The target was a cytidyltransferase-like domain-containing protein from a marine sediment metagenome.

Target sequence: MKMVLVSGGFDPLHDGHLDLLEGAAQYGSVIVALTSDAWLVRKKGYAFLPWLVRARILRALEPVHDVINFNDGDNSTCSALLKVLPQIFANGGDRTEADSREHEVCHKFGIKELFDVGGPKKVSSQGLVNDAIFECTGLRP

Starting antibody Fv, its heavy (HC) and light (LC) chains each numbered sequentially: VH: DVQLQESGPSLVKPSQTLSLTCSVTGDSIGEGLLSWIRKFPGNRLEYMGYVNYNGRTWYNPSLKSRISITRDTSKNQYYLDLNSVTTEDTATYYCANWGLDYWGQGTLVTVSA VL: DIVLTQSPATLSVTPGNSVSLSCRASQSIYMQVHWYQQKSHESPRLLIKATALRESGIPSRFSGSGSGTDFTLSINSVETEDFGMYFCQQRRYDPPTFGGGTKLEIK

Predicted starting complex, target first:
């Protein structure tokens, strides 16, 4: 069983996330390291959907083999990489270079890093939320 | 706390199906995957396979399609069926999470006439 | 299948002395060896994952080292509670496999 780790908030889910997940699934069984609600608050100021809801939605997707939590307090995927020890760590188009800590873990444990999985990023969860705010209020955040 | 507990018959006759249940209580195991492992007399361990939350499975090729691992999400229970057993299937059977850091207590199954 | 060969099969030690247990893989598994302890009538307990990462609650007298094909579990100043079976495991390649075990017993 070849395991491919993908990380992110997926909040809210959009079709660009499916591009990433389907692209990763071409390499093996996709494990999603799903970031905490606290991580979302640190990154964008809110969590749109709680972790359990996001995990349930992701687990319903064809390309997703499993969803796991992990300690993301250092804002890296390192603890998930060490928890899963996948063959492949797959990154989407919004990551053009490795975090040095994640790269160090991947190199040490023989984990292949892939970038640009799923093609260029054309949609963001924050962009969708901001567009909805504009449609409802006329104001740009 | 996550607790795993195996249950089922301790004695099975050759050529029959060995059927075990793993009950998960307390907090969720976090990974959504449940594994079965067995330990033979003489201390040899064998990883048998797993099932995920959607019922997708992976089985050790050594079991030659004799194995079936299933789940019932409403009961938080997982099942192992091993068909056409022989005395060589006598072992202590464990369920565990995918990371193998949470194990059940184990149940000894003897295959004997 | 990746074969993990543990040596010695049995290791007799007086409490207070230090020991090293060997695990050799039939091909490189990078740094992806895991170590388990199993005492009589108990389930296996994960001690060390990924060669050297001690699990929470595991005493500092346990340590791991190695890479590629050769791995070592070290126990400094063995205590009476440490006697039992020790297994190495790999999950880098399918199927996941375990070593044959080392029995640590009182001398």
């Amino acid at each position: 069983m070849k395991m491919v780790l993908v990380s992110g908030g997926f909040d809210p889910l959009h079709d660009g996330h499916l591009d990433l997940l389907e692209g990763a699934a071409q390499y093996g069984s996709v494990i999603v390291a799903l970031t905490s609600d606290a991580w979302l608050v640190r990154k964008k100021g809110y969590a749109f959907l709680p972790w359990l809801v996001r995990a349930r939605i992701l687990r319903a997707l064809e390309p997703v083999h499993d969803v796991i939590n992990f300690n993301d307090g250092d804002n890296s995927t390192c603890s998930a990489l060490l928890k899963v020890l996948p063959q492949i760590f797959a990154n989407g188009g919004d990551r053009t270079e490795a975090d040095s800590r994640e790269h160090e873990v991947c190199h040490k444990f023989g984990i292949k890093e892939l970038f640009d999985v799923g093609g260029p990023k054309k949609v963001s969860s924050q962009g969708l939320v901001n567009d909805a705010i504009f449609e409802c209020t006329g104001l740009r955040p | 706390d996550v607790q795993l507990q195996e249950s089922g018959p301790s004695l099975v006759k050759p050529s029959q199906t060995l059927s075990l249940t793993c009950s998960v209580t307390g907090d969720s195991i976090g990974e959504g995957l449940l594994s079965w492992i067995r330990k033979f007399p003489g201390n040899r361990l064998e990883y048998m396979g797993y099932v995920n939350y959607n019922g997708r499975t992976w089985y050790n090729p050594s079991l030659k399609s004799r194995i079936s691992i299933t789940r019932d999400t409403s009961k938080n229970q997982y099942y192992l069926d091993l068909n056409s057993v022989t005395t060589e299937d006598t072992a202590t059977y464990y369920c565990a999470n995918w990371g193998l850091d949470y194990w059940g207590q184990g149940t000894l199954v003897t295959v004997s006439a | 299948d990746i074969v993990l060969t543990q040596s010695p099969a049995t290791l007799s030690v007086t409490p207070g002395n230090s020991v090293s247990l060997s695990c050799r893989a039939s091909q490189s598994i990078y740094m992806q060896v895991h170590w388990y302890q199993q005492k009589s009538h108990e389930s296996p307990r994960l001690l060390i994952k990924a060669t050297a990462l001690r699990e929470s609650g595991i005493p500092s007298r346990f340590s791991g080292s190695g890479s590629g094909t050769d791995f070592t579990l070290s126990i400094n100043s063995v205590e009476t509670e440490d006697f039992g079976m020790y297994f190495c495991q790999q999950r880098r390649y399918d199927p996941p496999t375990f070593g044959g075990g080392t029995k640590l017993e009182i001398k």

All structures and outcomes here came from computational prediction, and real binding may differ.

## Step 1: HC Arg56Ser

In CDR-H2, HC Arg56 hydrogen-bonded to the backbone of target Glu62 and Val64. Relative to the starting design, the first parent, Arg56Ser was predicted to bind worse. The variant could not be placed reliably on the target. Serine was probably too short to reach this loop.

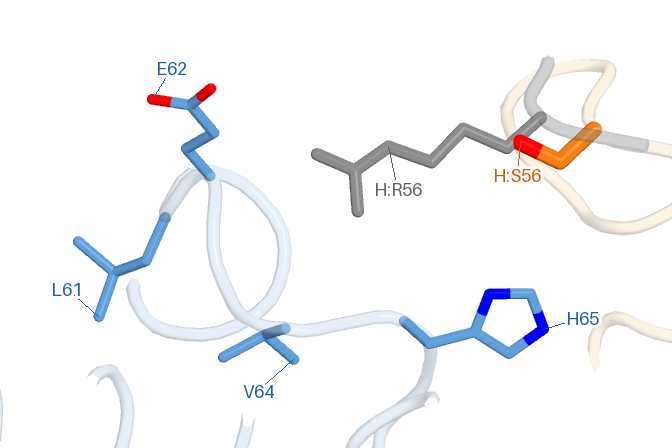
HC Arg56Ser near target Glu62, Val64 and His65, with the old side chain gray, the new one orange and target residues blue. The close-ups each come from a single predicted structure, whose polar contacts are dashed; the text counts only contacts that most of the models share.

## Step 2: HC Ile29Tyr

HC Ile29, in CDR-H1, had no consistent contact with the target. Applied to the parent, Ile29Tyr favored predicted binding and was carried forward. The tyrosine lay against target Leu52, although HC Tyr53 lost its packing on target His65. The larger ring probably reached a hydrophobic helix surface that isoleucine had left uncovered.

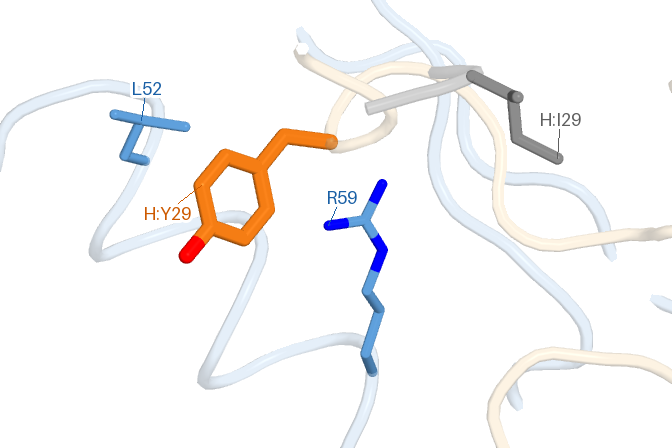
HC Ile29Tyr near target Leu52 and Arg59, with the old binder overlaid on the new pose.

## Step 3: HC Tyr50Val and LC Arg92Lys

HC Tyr50 (CDR-H2) packed against target Met1 and hydrogen-bonded to His65. LC Arg92 (CDR-L3) bonded through its own backbone to target Gln87, and also to the backbone of Gly110. Together, Tyr50Val and Arg92Lys seemed to diminish predicted affinity and were dropped. Lysine kept both bonds, while valine still touched Met1 but lost the His65 bond. That suggested the missing hydroxyl mattered, though neither swap was tested alone.

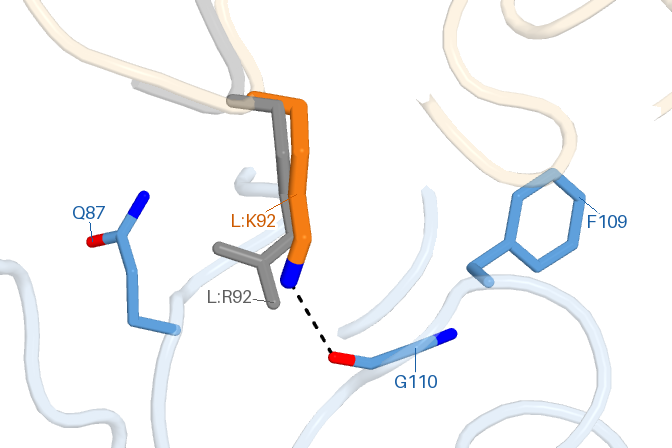
LC Arg92Lys near target Gln87, Phe109 and Gly110.

## Step 4: HC Asn52His and LC Gln32Phe

HC Asn52 (CDR-H2) rested on target His65, bonding to both its side chain and backbone. LC Gln32 (CDR-L1) lay against target Leu85 and Phe109 and bonded to the Phe109 backbone. Relative to the parent, Asn52His with Gln32Phe was expected to bind far worse. No dependable pose emerged. Each swap replaced a hydrogen-bonding amide with a bulkier ring, so either could have been responsible.

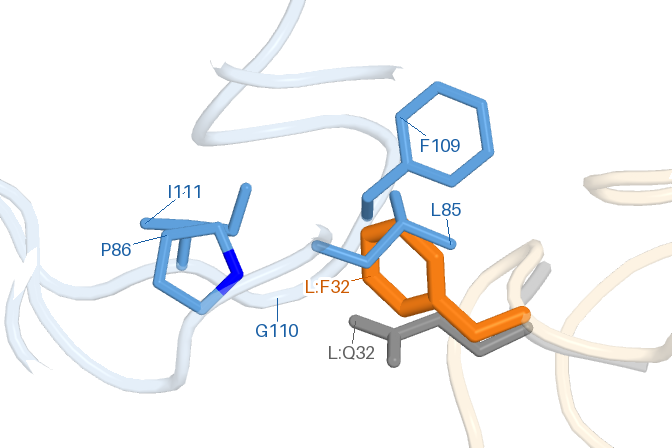
LC Gln32Phe near target Leu85 and Phe109, with the variant overlaid on the parent's pose.

## Step 5: LC Arg92Val

LC Arg92 still held its hydrogen bonds to target Gln87 and Gly110. Applied to the parent, Arg92Val disfavored binding in the model. The binder's backbone bond to Gln87 survived, but the Gly110 bond disappeared, as did the packing of HC Tyr29 on target Leu52. Reaching Gly110 apparently took a long hydrogen-bond donor, such as arginine or lysine.

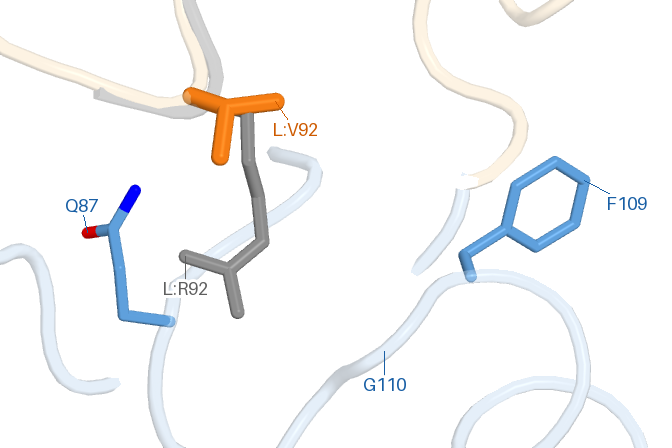
LC Arg92Val near target Gln87, Phe109 and Gly110.

## Step 6: LC Gln32Leu

This step changed only LC Gln32, which touched target Leu85 and Phe109 and bonded to the latter's backbone. Gln32Leu seemed to diminish modelled affinity sharply. The complex had no reliable pose. Like phenylalanine, leucine could not replace the amide's hydrogen bond, which this position probably needed despite its hydrophobic surroundings.

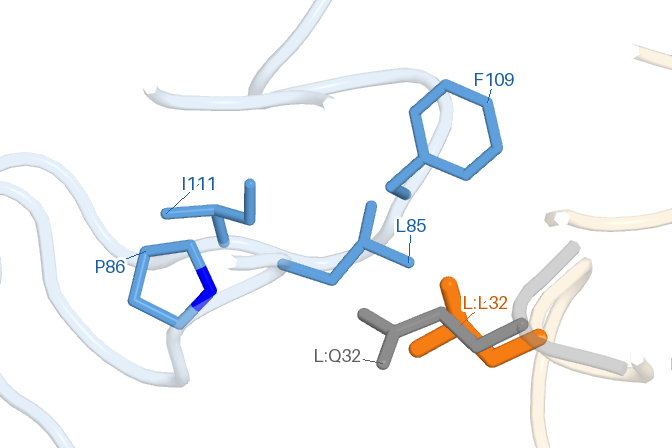
LC Gln32Leu near target Leu85, Pro86, Phe109 and Ile111.

## Step 7: HC Trp98Asp

HC Trp98, in CDR-H3, packed against target Val84. Relative to the parent, Trp98Asp was predicted to bind far worse. The binding position became uncertain. Aspartate removed a broad nonpolar surface and may have brought an unfavorable negative charge near target Asp66.

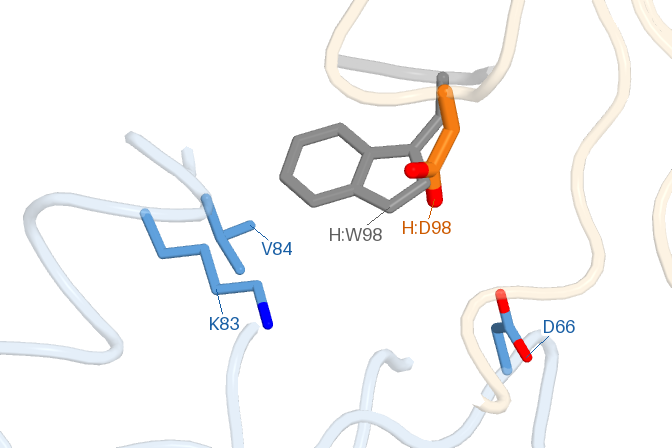
HC Trp98Asp near target Asp66, Lys83 and Val84, with the variant overlaid on the parent's pose.

## Step 8: LC Ala50Phe

LC Ala50, in CDR-L2, sat against target Phe109. Applied to the parent, Ala50Phe strongly disfavored computed binding. The variant found no convincing placement. Where a methyl group already met the target, there was probably no room for a ring.

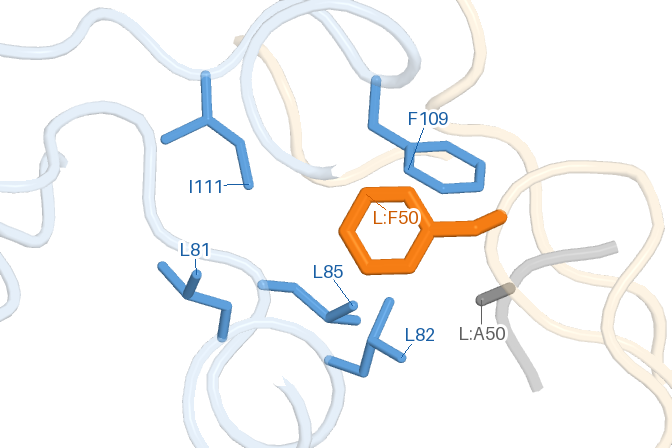
LC Ala50Phe near target Leu82, Leu85 and Phe109.

## Step 9: HC Leu33Gln

HC Leu33, in CDR-H1, only grazed target His65 and Asp66. Leu33Gln seemed to diminish predicted affinity. Glutamine touched the same residues just as lightly, but HC Asn52 lost its bond to the His65 side chain. Leucine may have helped position neighboring binder residues.

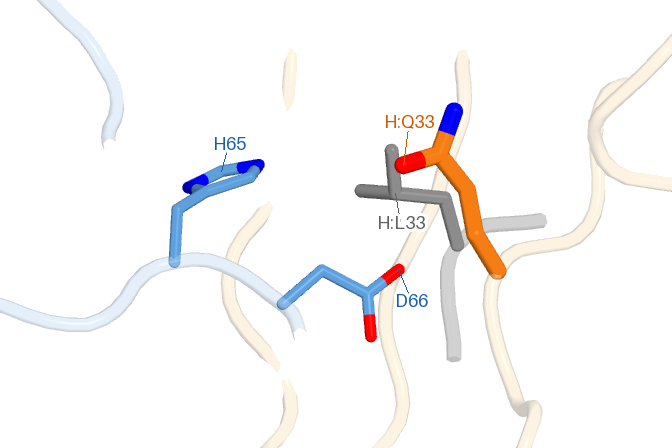
HC Leu33Gln near target His65 and Asp66.

## Step 10: LC Asp94Glu

LC Asp94, in CDR-L3, packed against target Met1 and bonded to its backbone. Relative to the parent, Asp94Glu was expected to bind about the same, and it was not adopted. Glutamate kept those contacts and added a bond to the backbone of target Lys2. Either acid apparently suited the target's N-terminus, and the extra bond brought no evident gain.

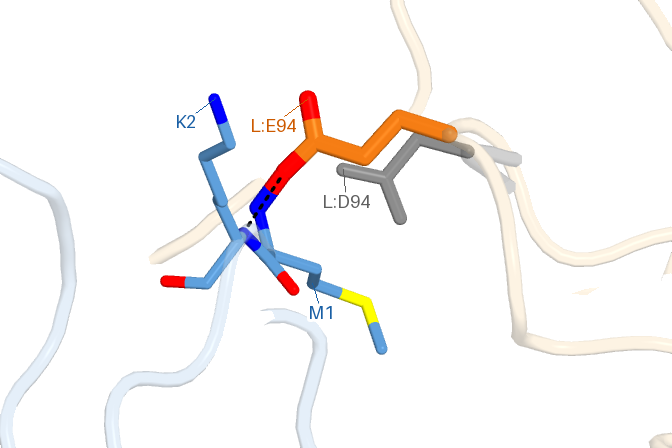
LC Asp94Glu near target Met1 and Lys2.

## Step 11: LC Lys49Met

LC Lys49, a framework residue, hydrogen-bonded to the backbone of target Leu82. Applied to the parent, Lys49Met disfavored predicted binding. Methionine merely brushed Leu82, although HC Tyr29 gained contact with target Trp51. The likely cost was losing an amine that could bond to a helix carbonyl.

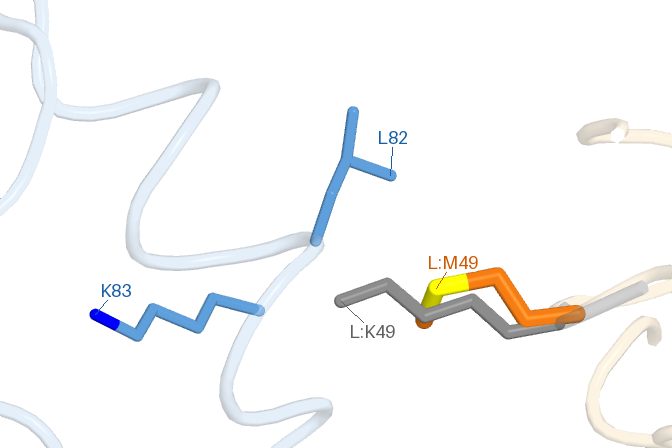
LC Lys49Met near target Leu82 and Lys83.

## Step 12: HC Asn54Lys

HC Asn54, in CDR-H2, bonded to the backbone of target Arg59. Asn54Lys seemed to enhance modelled affinity, and the variant became the parent. Lysine bonded instead to the backbone of target Leu61 and Val64. HC Tyr53 gained bonds to the target's Arg59 and Val64 backbone, and HC Tyr29 packed against Trp51. The long, positive side chain probably suited the carbonyls exposed where the helix gave way to a loop.

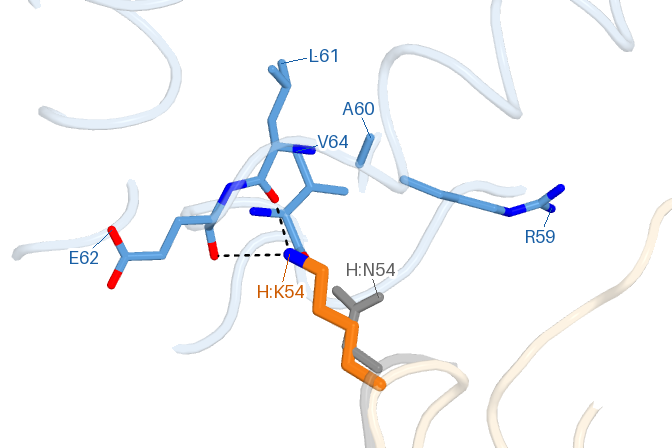
HC Asn54Lys near target Arg59, Leu61, Glu62 and Val64.

## Step 13: HC Leu33Thr and LC Asp94Tyr

HC Leu33 lightly touched target His65 and Asp66, while LC Asp94 bonded to the backbone of target Met1. Relative to the parent, Leu33Thr with Asp94Tyr was predicted to bind worse. Threonine gained a hydrogen bond to Asp66, but the new tyrosine only packed against Met1, and HC Tyr50 lost contact with target Met3. These losses may have outweighed the new bond, though the two swaps' effects could not be separated.

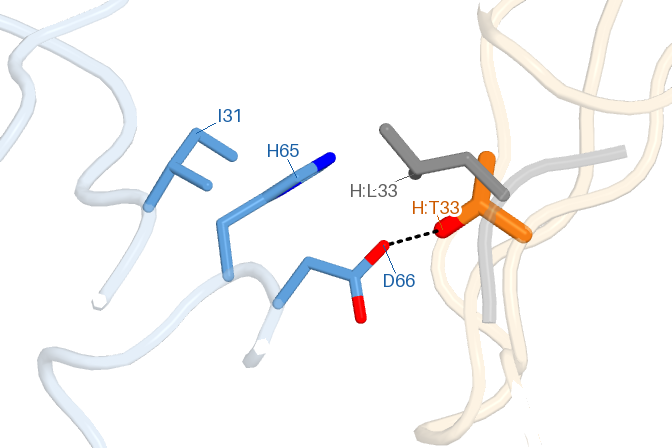
HC Leu33Thr near target Ile31, His65 and Asp66.

## Step 14: HC Arg56Glu and LC Met31Glu

HC Arg56 now bonded to the backbone of target Glu62, and LC Met31 (CDR-L1) lay against target Lys108 and Phe109. Applied together, Arg56Glu and Met31Glu favored computed binding and were carried forward. HC Glu56 bonded to target His65, while LC Glu31 kept methionine's packing and added a salt bridge to Lys108. Elsewhere, HC Glu31 gained contacts with target Ile68 and Asn69, and LC Pro96 with Met1.

Unlike serine in step 1, glutamate at HC 56 was apparently long enough to find a partner. It may also have eased repulsion with HC Lys54. Neither swap could be credited alone.

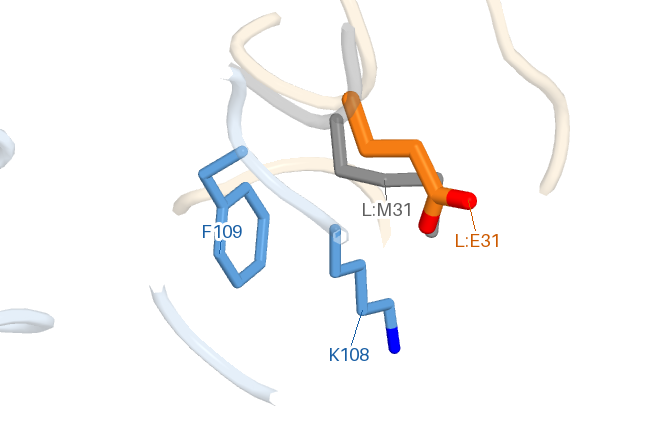
LC Met31Glu near target Lys108 and Phe109.

## Step 15: HC Leu33His

In this parent, HC Leu33 packed against target Asp66. Leu33His seemed to diminish predicted affinity greatly. Histidine hardly touched Asp66. HC Trp98 gained contacts with target Ile31 and Ile68, but HC Glu31 lost Ile68 and Asn69, and HC Tyr50 lost Met3. As with the other polar replacements, removing leucine may have unsettled the surrounding packing.

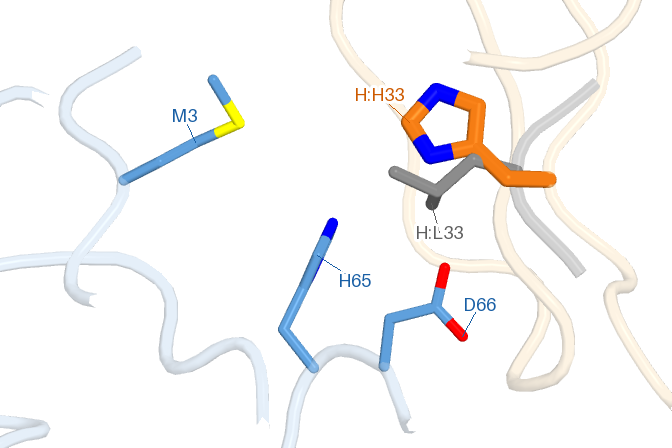
HC Leu33His near target Met3, His65 and Asp66.

## What the predictions favored

The best design came from step 14 and carried HC Ile29Tyr, Asn54Lys and Arg56Glu with LC Met31Glu. It was predicted to bind far better than the start, with a confidently modelled interface.

Final sequence: VH: DVQLQESGPSLVKPSQTLSLTCSVTGDSYGEGLLSWIRKFPGNRLEYMGYVNYKGETWYNPSLKSRISITRDTSKNQYYLDLNSVTTEDTATYYCANWGLDYWGQGTLVTVSA VL: DIVLTQSPATLSVTPGNSVSLSCRASQSIYEQVHWYQQKSHESPRLLIKATALRESGIPSRFSGSGSGTDFTLSINSVETEDFGMYFCQQRRYDPPTFGGGTKLEIK

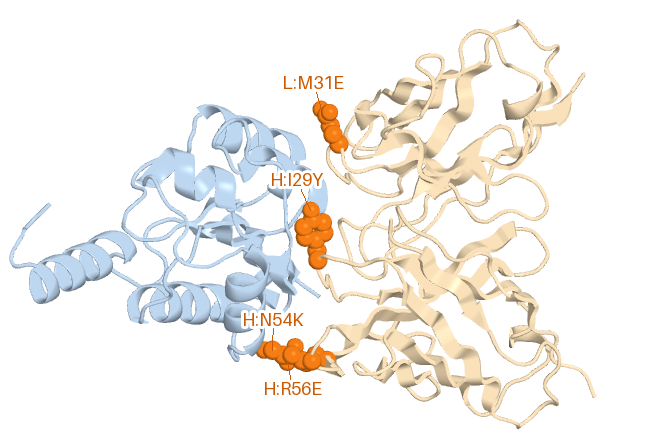
The final complex, with the target pale blue, the binder pale orange and side chains that differed from the start as orange spheres.

Along the target's Arg59 to Asp66 stretch, the predictions favored lysine at HC 54 for the backbone carbonyls, with HC Tyr50, Asn52, Tyr53 and Glu56 around His65. They also favored aromatic bulk at HC 29 near target Trp51 and at HC 98 near Met1 and Met3, and leucine at HC 33.

Around target Phe109, they favored glutamine at LC 32, a small residue at LC 50 and, as part of a paired swap, glutamate at LC 31 facing Lys108. Long donors at LC 49 and LC 92 suited the target's backbone, and either acid at LC 94 suited its N-terminus.

The changes to avoid, by these predictions, were nonpolar replacements for backbone-binding side chains, bulk at LC 50, polar residues at HC 33, serine at HC 56 and aspartate at HC 98.